The starting design is an antibody Fv that sits on a mostly helical face of a DUF7344 domain-containing protein from Halobacteria.

Target: MANEYRRAILDALDNAPEKTLGYDVLVERVADRVRNEDANRESAEHRQRVRVALHHTHLPKLDEARILEYEAETGHVQFVGGELEQKILTLVEPYDVDE

Starting design: VH: QVQLQQSGPRLVRPSQTLSLTCAISGDSVNKEFADWSWIRQSPSRGLEWLGRTIYFPPFFNEYAVSVKSRITVNPDTSRNQFTLQLNSVTPEDTALYYCARYVTTRSSYGLAYWGQGTLVTVSS VL: QSALTQPASVSGSPGQSITISCTGTSSDVDLLDLLTWYQQHPDKAPKVLLYYASKLASGVSSRFSGSKSGNTASLTISGLQAEDQADYHCSSIIDDDHYVFGGGTKLTVL

Predicted structure:
């Protein structure tokens, strides 16, 4: 299954200078793409939920798939490998979950 | 290298609050992206993650559903430590308690640094 | 009812290979992408063996290997040694970024 978070990450990096973004900038762009509707106070909480999801799940998954490099302790995020082919492999279900 | 040293009482009466401290050396509790967790272990439930504090700034906490109504994890930057408070304990909270740091680097992932463990007994 | 299920025990003789399974529930097949394996000797804290289901942690023997297929991850120990006798735990992250553990597997070296 393509994931809304991972799609938003890849789009943000594809449009970034040098295909590189700092963590906080990436969080803002992803939060804008996956925003829940219409509550100003939930905007700050929404950003924190996005931070946690990127840090613990989505950036590690893309790093494991060799689509990007994620270094949590420096906040470094950069595309690696073949951009289009790796994006396709990540966004298309690369595993056969139905047996 | 990060080291974690635990302290706190080993016997707690039912209905009281369990309080444990994890002192950190080799890094700061408010290091960006540092994830400081509490885990417990019992024969009946195995390893059980309880909660964490993570510094983005600010600190952001997350707790396991099973304990979220009773748990608080508090960072303390002045003492370079973080604490566990678990309210209203019962004998089912008897366990070996660990503090740990979760790491998400290219060369290391998971709960990579652990305290020495504290066996807490909840009994009258 | 953990999101990750392990056998309670496995055993093997020195020099053999053994495999410990960790099965995710049908509700989250992505659970295995970030699966971490821990080894725990008696009276010691767990230590990371493998992460991302198959990557060796620093300083861990290449006798340990990991794989995944469908909703099951596997830890394989080749050339079994007496010091491999320990508890083995799988762990991952579920939605809301909660850490979960399997029930643990006790390995006995015969």
């Amino acid at each position: 299954m393509a994931n809304e978070y991972r799609r938003a990450i890849l789009d943000a990096l594809d449009n970034a200078p040098e295909k590189t973004l700092g963590y906080d900038v990436l969080v803002e762009r992803v939060a804008d793409r996956v925003r829940n509707e219409d509550a100003n106070r939930e905007s700050a909480e929404h950003r924190q939920r996005v931070r946690v999801a990127l840090h613990h799940t989505h950036l590690p998954k893309l790093d494991e798939a060799r689509i990007l490099e994620y270094e949590a302790e420096t906040g470094h995020v950069q595309f690696v490998g073949g951009e289009l082919e790796q994006k396709i492999l990540t966004l298309v279900e690369p595993y056969d979950v139905d047996e | 290298q990060v080291q974690l040293q635990q302290s706190g009482p080993r016997l707690v009466r039912p209905s009281q609050t369990l309080s444990l401290t994890c002192a950190i050396s080799g890094d700061s509790v408010n290091k960006e992206f540092a994830d400081w967790s509490w885990i417990r272990q019992s024969p009946s439930r195995g390893l059980e993650w309880l909660g964490r504090t993570i510094y983005f700034p600010p600190f952001f906490n997350e707790y396991a559903v099973s304990v979220k109504s009773r748990i608080t994890v508090n960072p303390d930057t002045s003492r370079n430590q973080f604490t566990l408070q678990l309210n209203s304990v019962t004998p089912e909270d008897t366990a070996l308690y660990y503090c740990a740091r979760y790491v998400t680097t290219r060369s290391s992932y998971g709960l990579a640094y652990w305290g020495q463990g504290t066996l807490v007994t909840v009994s009258s | 009812q953990s999101a990750l299920t392990q056998p309670a025990s496995v055993s093997g003789s020195p020099g053999q290979s053994i495999t410990i399974s960790c099965t995710g529930t049908s509700s989250d097949v992505d659970l295995l992408d970030l699966l971490t394996w821990y080894q725990q000797h008696p009276d010691k804290a767990p230590k990371v063996l493998l992460y991302y289901a198959s990557k060796l942690a620093s300083g861990v023997s290449s006798r340990f290997s990991g794989s995944k297929s469908g909703n099951t991850a596997s830890l394989t120990i080749s050339g079994l040694q007496a010091e491999d006798q320990a508890d083995y735990h799988c762990s991952s992250i579920i939605d809301d970024d909660h850490y979960v553990f399997g029930g643990g597997t006790k390995l006995t070296v015969l």

All structures and outcomes here are computed rather than measured, and real binding may differ. Binder residues carry H: (heavy) or L: (light), target residues have no prefix, and numbering is sequential along each chain.

H:D35, H:R52, H:Y102, L:I93 and L:Y99 surround the target's H56. Nearby, H:F33, H:F56 and H:F60 cover a patch that includes Y23, V52 and H55, while CDR-L1 lies against T57, P60 and K61. Each step alters the running best and is compared with it.

## Step 1: H:T104V

In CDR-H3, H:T104 packs against H55 and hydrogen-bonds to it. H:T104V gives a better predicted binder and becomes the running best. Valine keeps the packing without the hydrogen bond, suggesting that nonpolar contact suffices here. Elsewhere, H:F60 reaches E45.

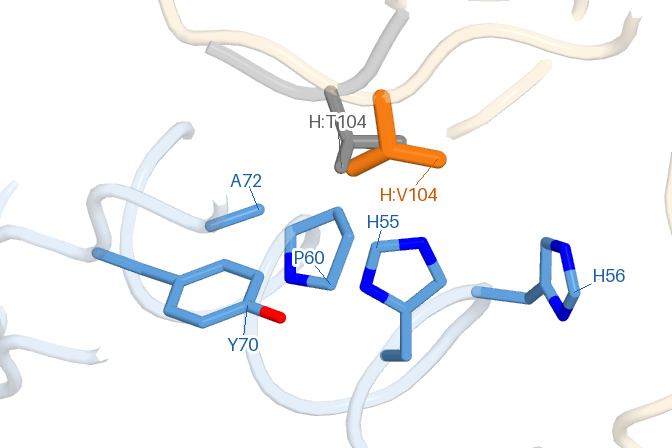
H:T104V beside H55, H56, P60, Y70 and A72, with the old side chain gray, the new one orange and target residues blue. In every panel, a dashed line is a polar contact in that particular model; the text counts only contacts that most of the models share.

## Step 2: H:R106H

H:R106, in the same loop, forms a salt bridge with D63. Predicted binding after H:R106H remains comparable, so arginine stays. Histidine hydrogen-bonds to D63, perhaps standing in for the ion pair, and H:V104 gains contact with Y70.

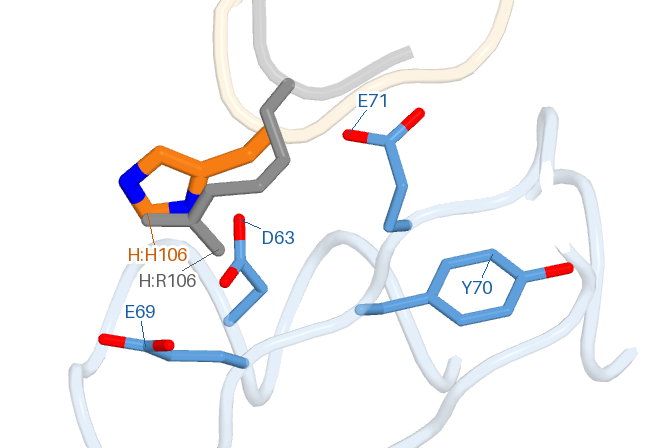
H:R106H near D63, E69, Y70 and E71.

## Step 3: L:L34Q

L:L34 of CDR-L1 rests against T57 and K61. In the L:L34Q variant, the modelled interaction is preserved, and leucine is retained. Glutamine hydrogen-bonds to T57 and the H56 backbone, but lost packing by L:D33 and L:Y52 may offset this.

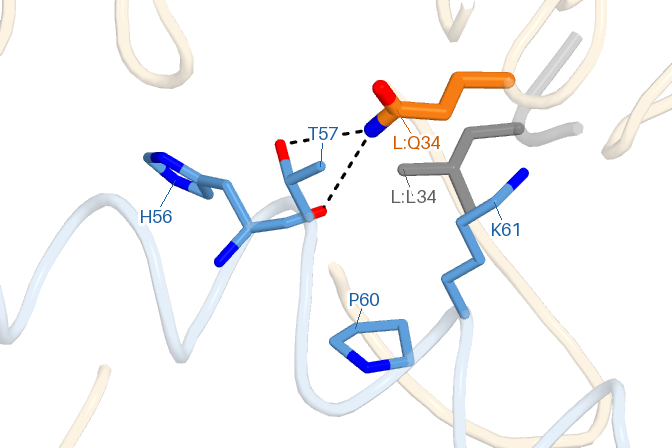
L:L34Q with H56, T57, P60 and K61.

## Step 4: L:H98K

L:H98 of CDR-L3 makes no persistent contact with the target. L:H98K brings no appreciable shift in predicted binding and is not kept. Lysine also finds no partner, the likely reason, although L:D96 now meets T57.

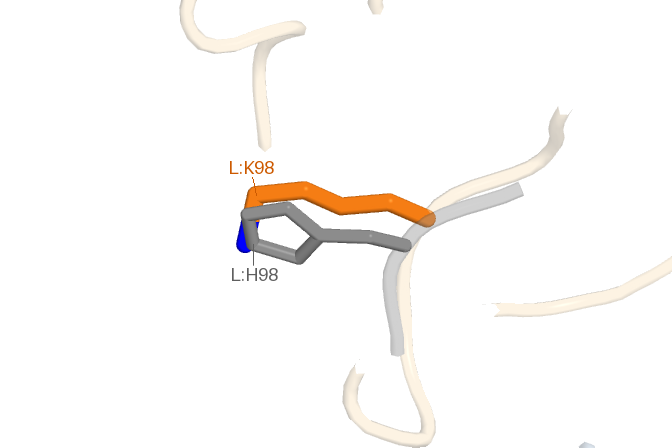
L:H98K, with no target residue near enough to draw.

## Step 5: H:F60V+L:L34I

H:F60 of CDR-H2 spans E45, Q48, R49 and V52, while L:L34 touches T57 and K61. Predicted binding deteriorates after H:F60V+L:L34I, and the pair is dropped. Valine retains only Q48, isoleucine only T57, and H:E62 loses a salt bridge to R49. The reduced coverage probably outweighs new contacts by H:K31 and H:F56, though neither change can be blamed alone.

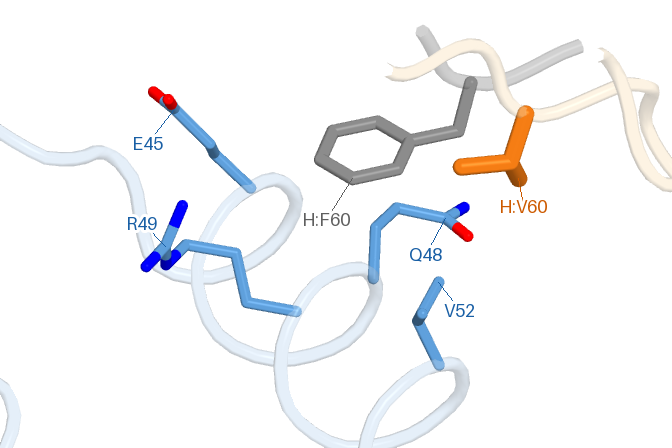
H:F60V beside E45, Q48, R49 and V52.

## Step 6: H:E32R

H:E32 of CDR-H1 only grazes R51. In the H:E32R variant, the computed interaction is strengthened, making it the running best. Arginine forms a salt bridge with D24, so a long, positive side chain appears to suit this spot. H:K31 also pairs with E73 and L:D96 meets T57, while H:F60 leaves E45.

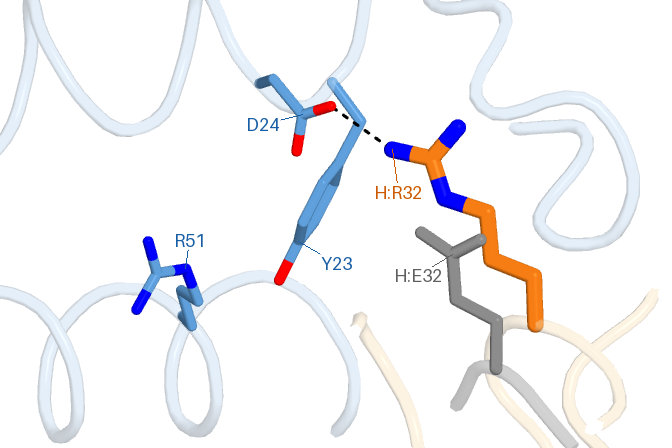
H:E32R near Y23, D24 and R51.

## Step 7: H:V104Y

H:V104 lies against H55 and Y70. H:V104Y yields a worse predicted binder, so valine stays. Tyrosine gives up both contacts and merely brushes A72, and L:Y52 comes away from P60. The ring is probably too large for the space valine fills.

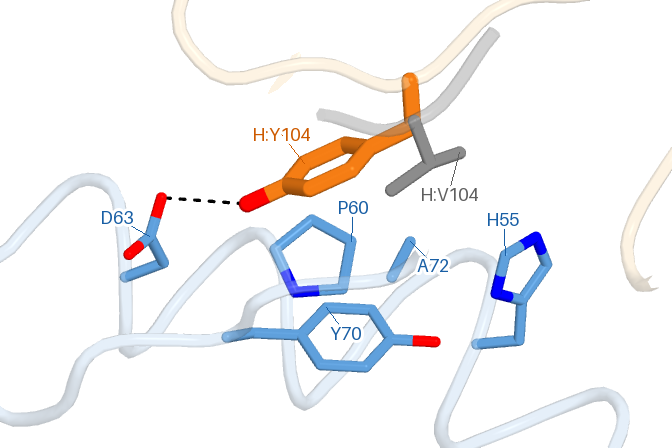
H:V104Y among H55, P60, D63, Y70 and A72.

## Step 8: L:K55R

L:K55 of CDR-L2 has no stable partner on the target. Modelled binding after L:K55R stays much the same, and the change is set aside. Arginine forms a salt bridge with E64, a gain possibly cancelled by its nearness to the positive R66 and by H:K31 parting from E73.

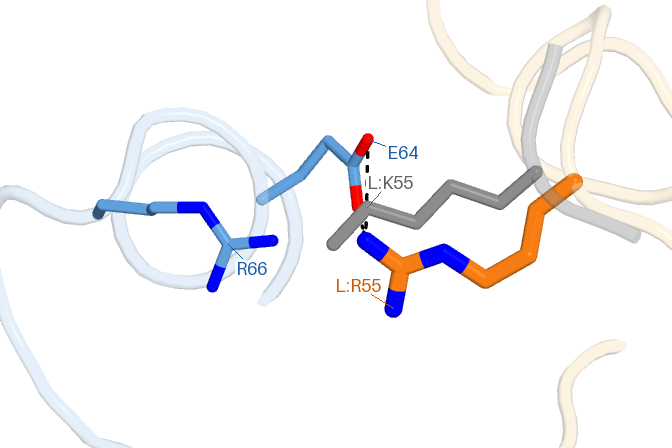
L:K55R with E64 and R66.

## Step 9: H:F33M

H:F33 of CDR-H1 contacts Y23, H55, A72 and G75. In the H:F33M variant, the predicted interaction is preserved, and phenylalanine remains. Methionine still covers Y23 and H55, which may be the packing that matters most. L:D30 and L:D33 lose their salt bridges to K61 without evident net cost.

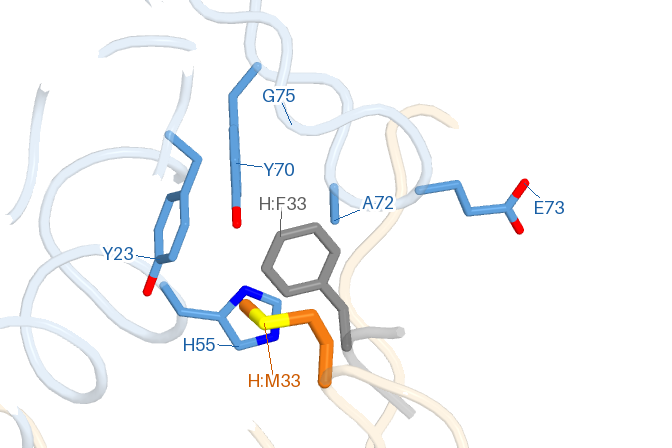
H:F33M among Y23, H55, Y70, A72, E73 and G75.

## Step 10: H:V104T+H:Y109G

Within CDR-H3, H:V104 touches H55 and Y70, and H:Y109 leans on P60. H:V104T+H:Y109G leaves expected binding essentially unchanged and is not adopted. Glycine makes no lasting contact, while threonine shifts onto P60. That shift may compensate, but the contacts do not fully explain why undoing step 1 is tolerated here.

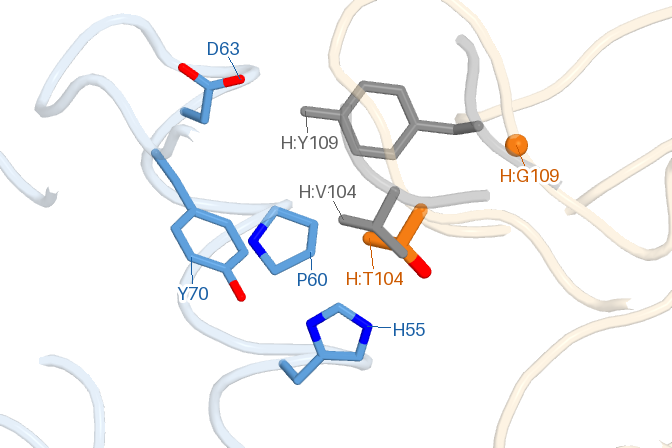
H:V104T+H:Y109G near H55, P60, D63 and Y70.

## Step 11: H:K31A

H:K31 of CDR-H1 forms a salt bridge with E73. Computed binding after H:K31A remains comparable, and lysine is kept. Alanine loses the bridge and L:D96 leaves T57, suggesting that neither contact contributes much.

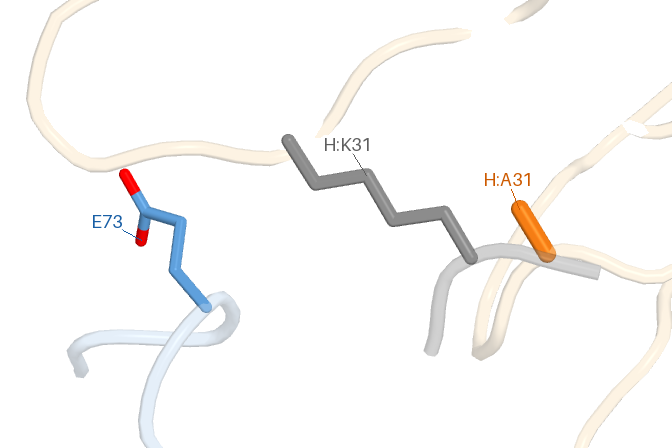
H:K31A beside E73.

## Step 12: L:D97E

L:D97 of CDR-L3 sits against V52. In the L:D97E variant, the modelled interaction is maintained, and the running best stands. The longer glutamate reaches R49 for a salt bridge, H:E62 takes up V52, and H:K31 releases E73. These exchanges seem to balance.

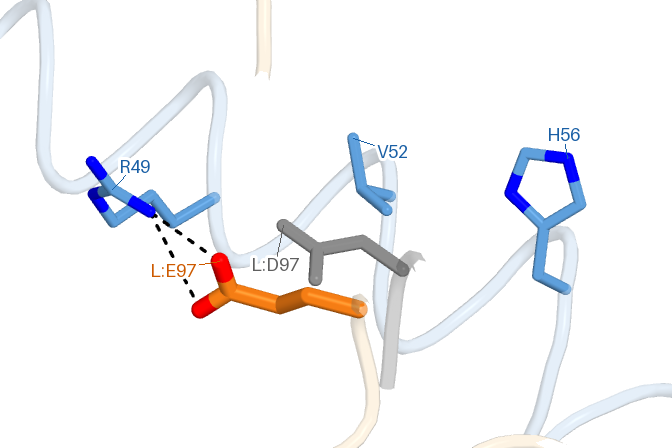
L:D97E with R49, V52 and H56.

## Step 13: L:D33S+L:D97S

L:D33 of CDR-L1 packs against K61 and forms a salt bridge with it, while L:D97 touches V52. L:D33S+L:D97S gives a better predicted binder, and both changes are carried forward. L:S33 only skims K61 and E64, and L:S97 keeps V52. Framework residue L:K68 now pairs with E64, H:E62 meets V52 and H:T105 meets E73, while salt bridges from H:K31 to E73 and L:D30 to R6 disappear. Smaller, neutral side chains may let the loops settle better on this acidic target, but the gain cannot be assigned to either change.

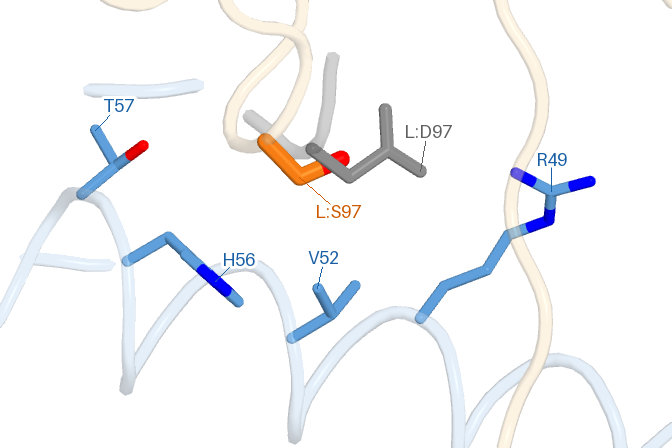
L:D97S near R49, V52, H56 and T57.

## Step 14: L:L31E+L:K55R

Neither L:L31 of CDR-L1 nor L:K55 consistently reaches the target. Predicted binding after L:L31E+L:K55R remains similar, and neither change is kept. Glutamate stays unengaged, while arginine hydrogen-bonds to the E64 backbone, again near R66. Lost salt bridges from H:R106 to D63 and L:K68 to E64 may cancel any benefit.

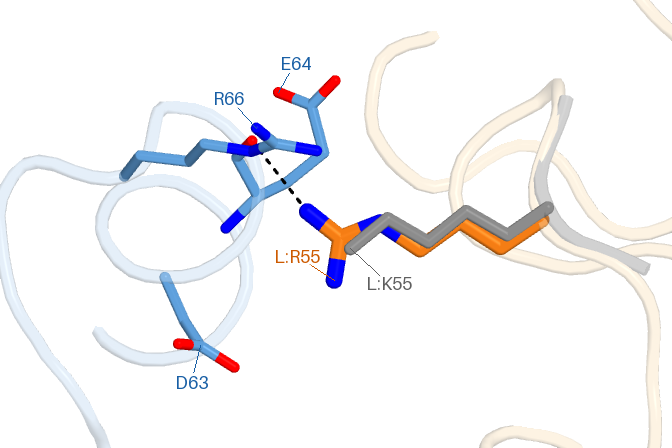
L:K55R beside D63, E64 and R66.

## Step 15: H:T105H

H:T105 of CDR-H3 rests on E73. In the H:T105H variant, the computed interaction is preserved, so threonine stays. Histidine keeps the contact and adds a hydrogen bond to E73, which perhaps offers little over bonding to water.

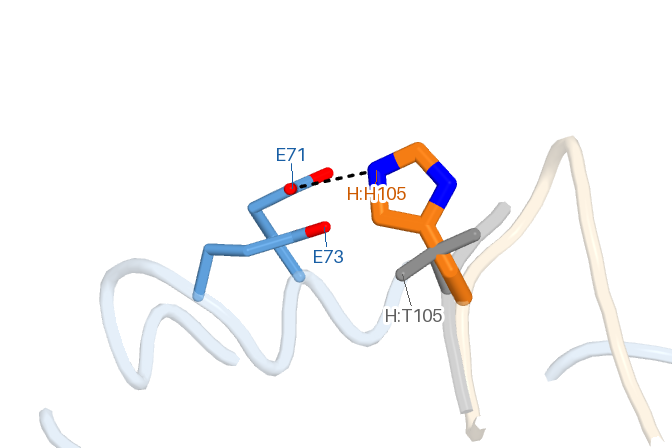
H:T105H with E71 and E73.

## Step 16: L:S33N

L:S33 lightly touches K61 and E64. L:S33N produces a worse predicted binder, and serine is retained. Asparagine grazes only E64, L:D30 loses its backbone hydrogen bond to K61, and H:R52 leaves H56, although other heavy-chain contacts form with H56 and R49. As asparagine is neutral but similar in size to the original aspartate, bulk is a plausible cause.

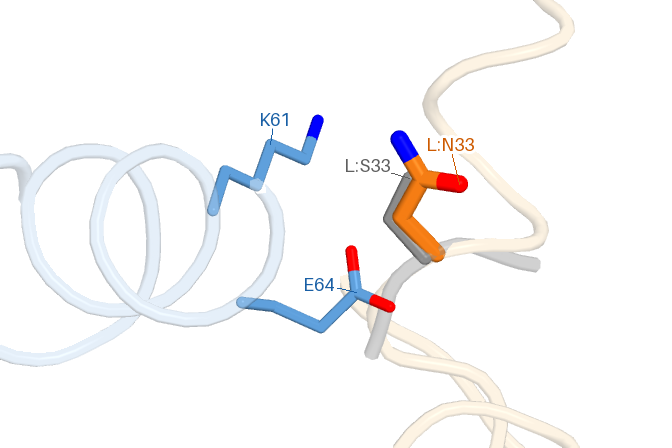
L:S33N near K61 and E64.

## The final design and what the target favors

The best design overall is that of step 13, carrying H:T104V+H:E32R+L:D33S+L:D97S. It is predicted to be a far better binder than the start, with moderate confidence in the modelled interface.

Final design: VH: QVQLQQSGPRLVRPSQTLSLTCAISGDSVNKRFADWSWIRQSPSRGLEWLGRTIYFPPFFNEYAVSVKSRITVNPDTSRNQFTLQLNSVTPEDTALYYCARYVVTRSSYGLAYWGQGTLVTVSS VL: QSALTQPASVSGSPGQSITISCTGTSSDVDLLSLLTWYQQHPDKAPKVLLYYASKLASGVSSRFSGSKSGNTASLTISGLQAEDQADYHCSSIIDDSHYVFGGGTKLTVL

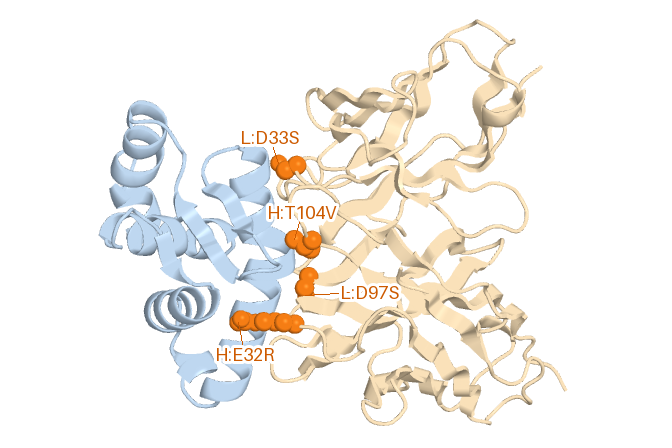
The final complex, with the target pale blue, the binder pale orange and side chains that differ from the start as orange spheres.

The modelled interface centres on H56, which is hydrogen-bonded by H:D35 and L:Y99 and enclosed by H:R52, H:Y102 and L:I93. None of these is varied, so their importance is inferred from contacts alone.

Around this core, the predictions favor a compact nonpolar residue at H:104 against H55 and Y70, arginine at H:32 facing D24, and serines together at L:33 and L:97. Hydrophobic cover of Y23 and H55 can come from phenylalanine or methionine at H:33, and D63 accepts arginine or histidine at H:106.

The predictions disfavor a bulky tyrosine at H:104, asparagine in place of serine at L:33, and the joint replacement of H:F60 and L:L34 by valine and isoleucine. Extra polar contacts to R49, E64 or E73 bring no clear gain in themselves, often arriving as others are lost, so a new bond is best judged by what happens across the whole interface.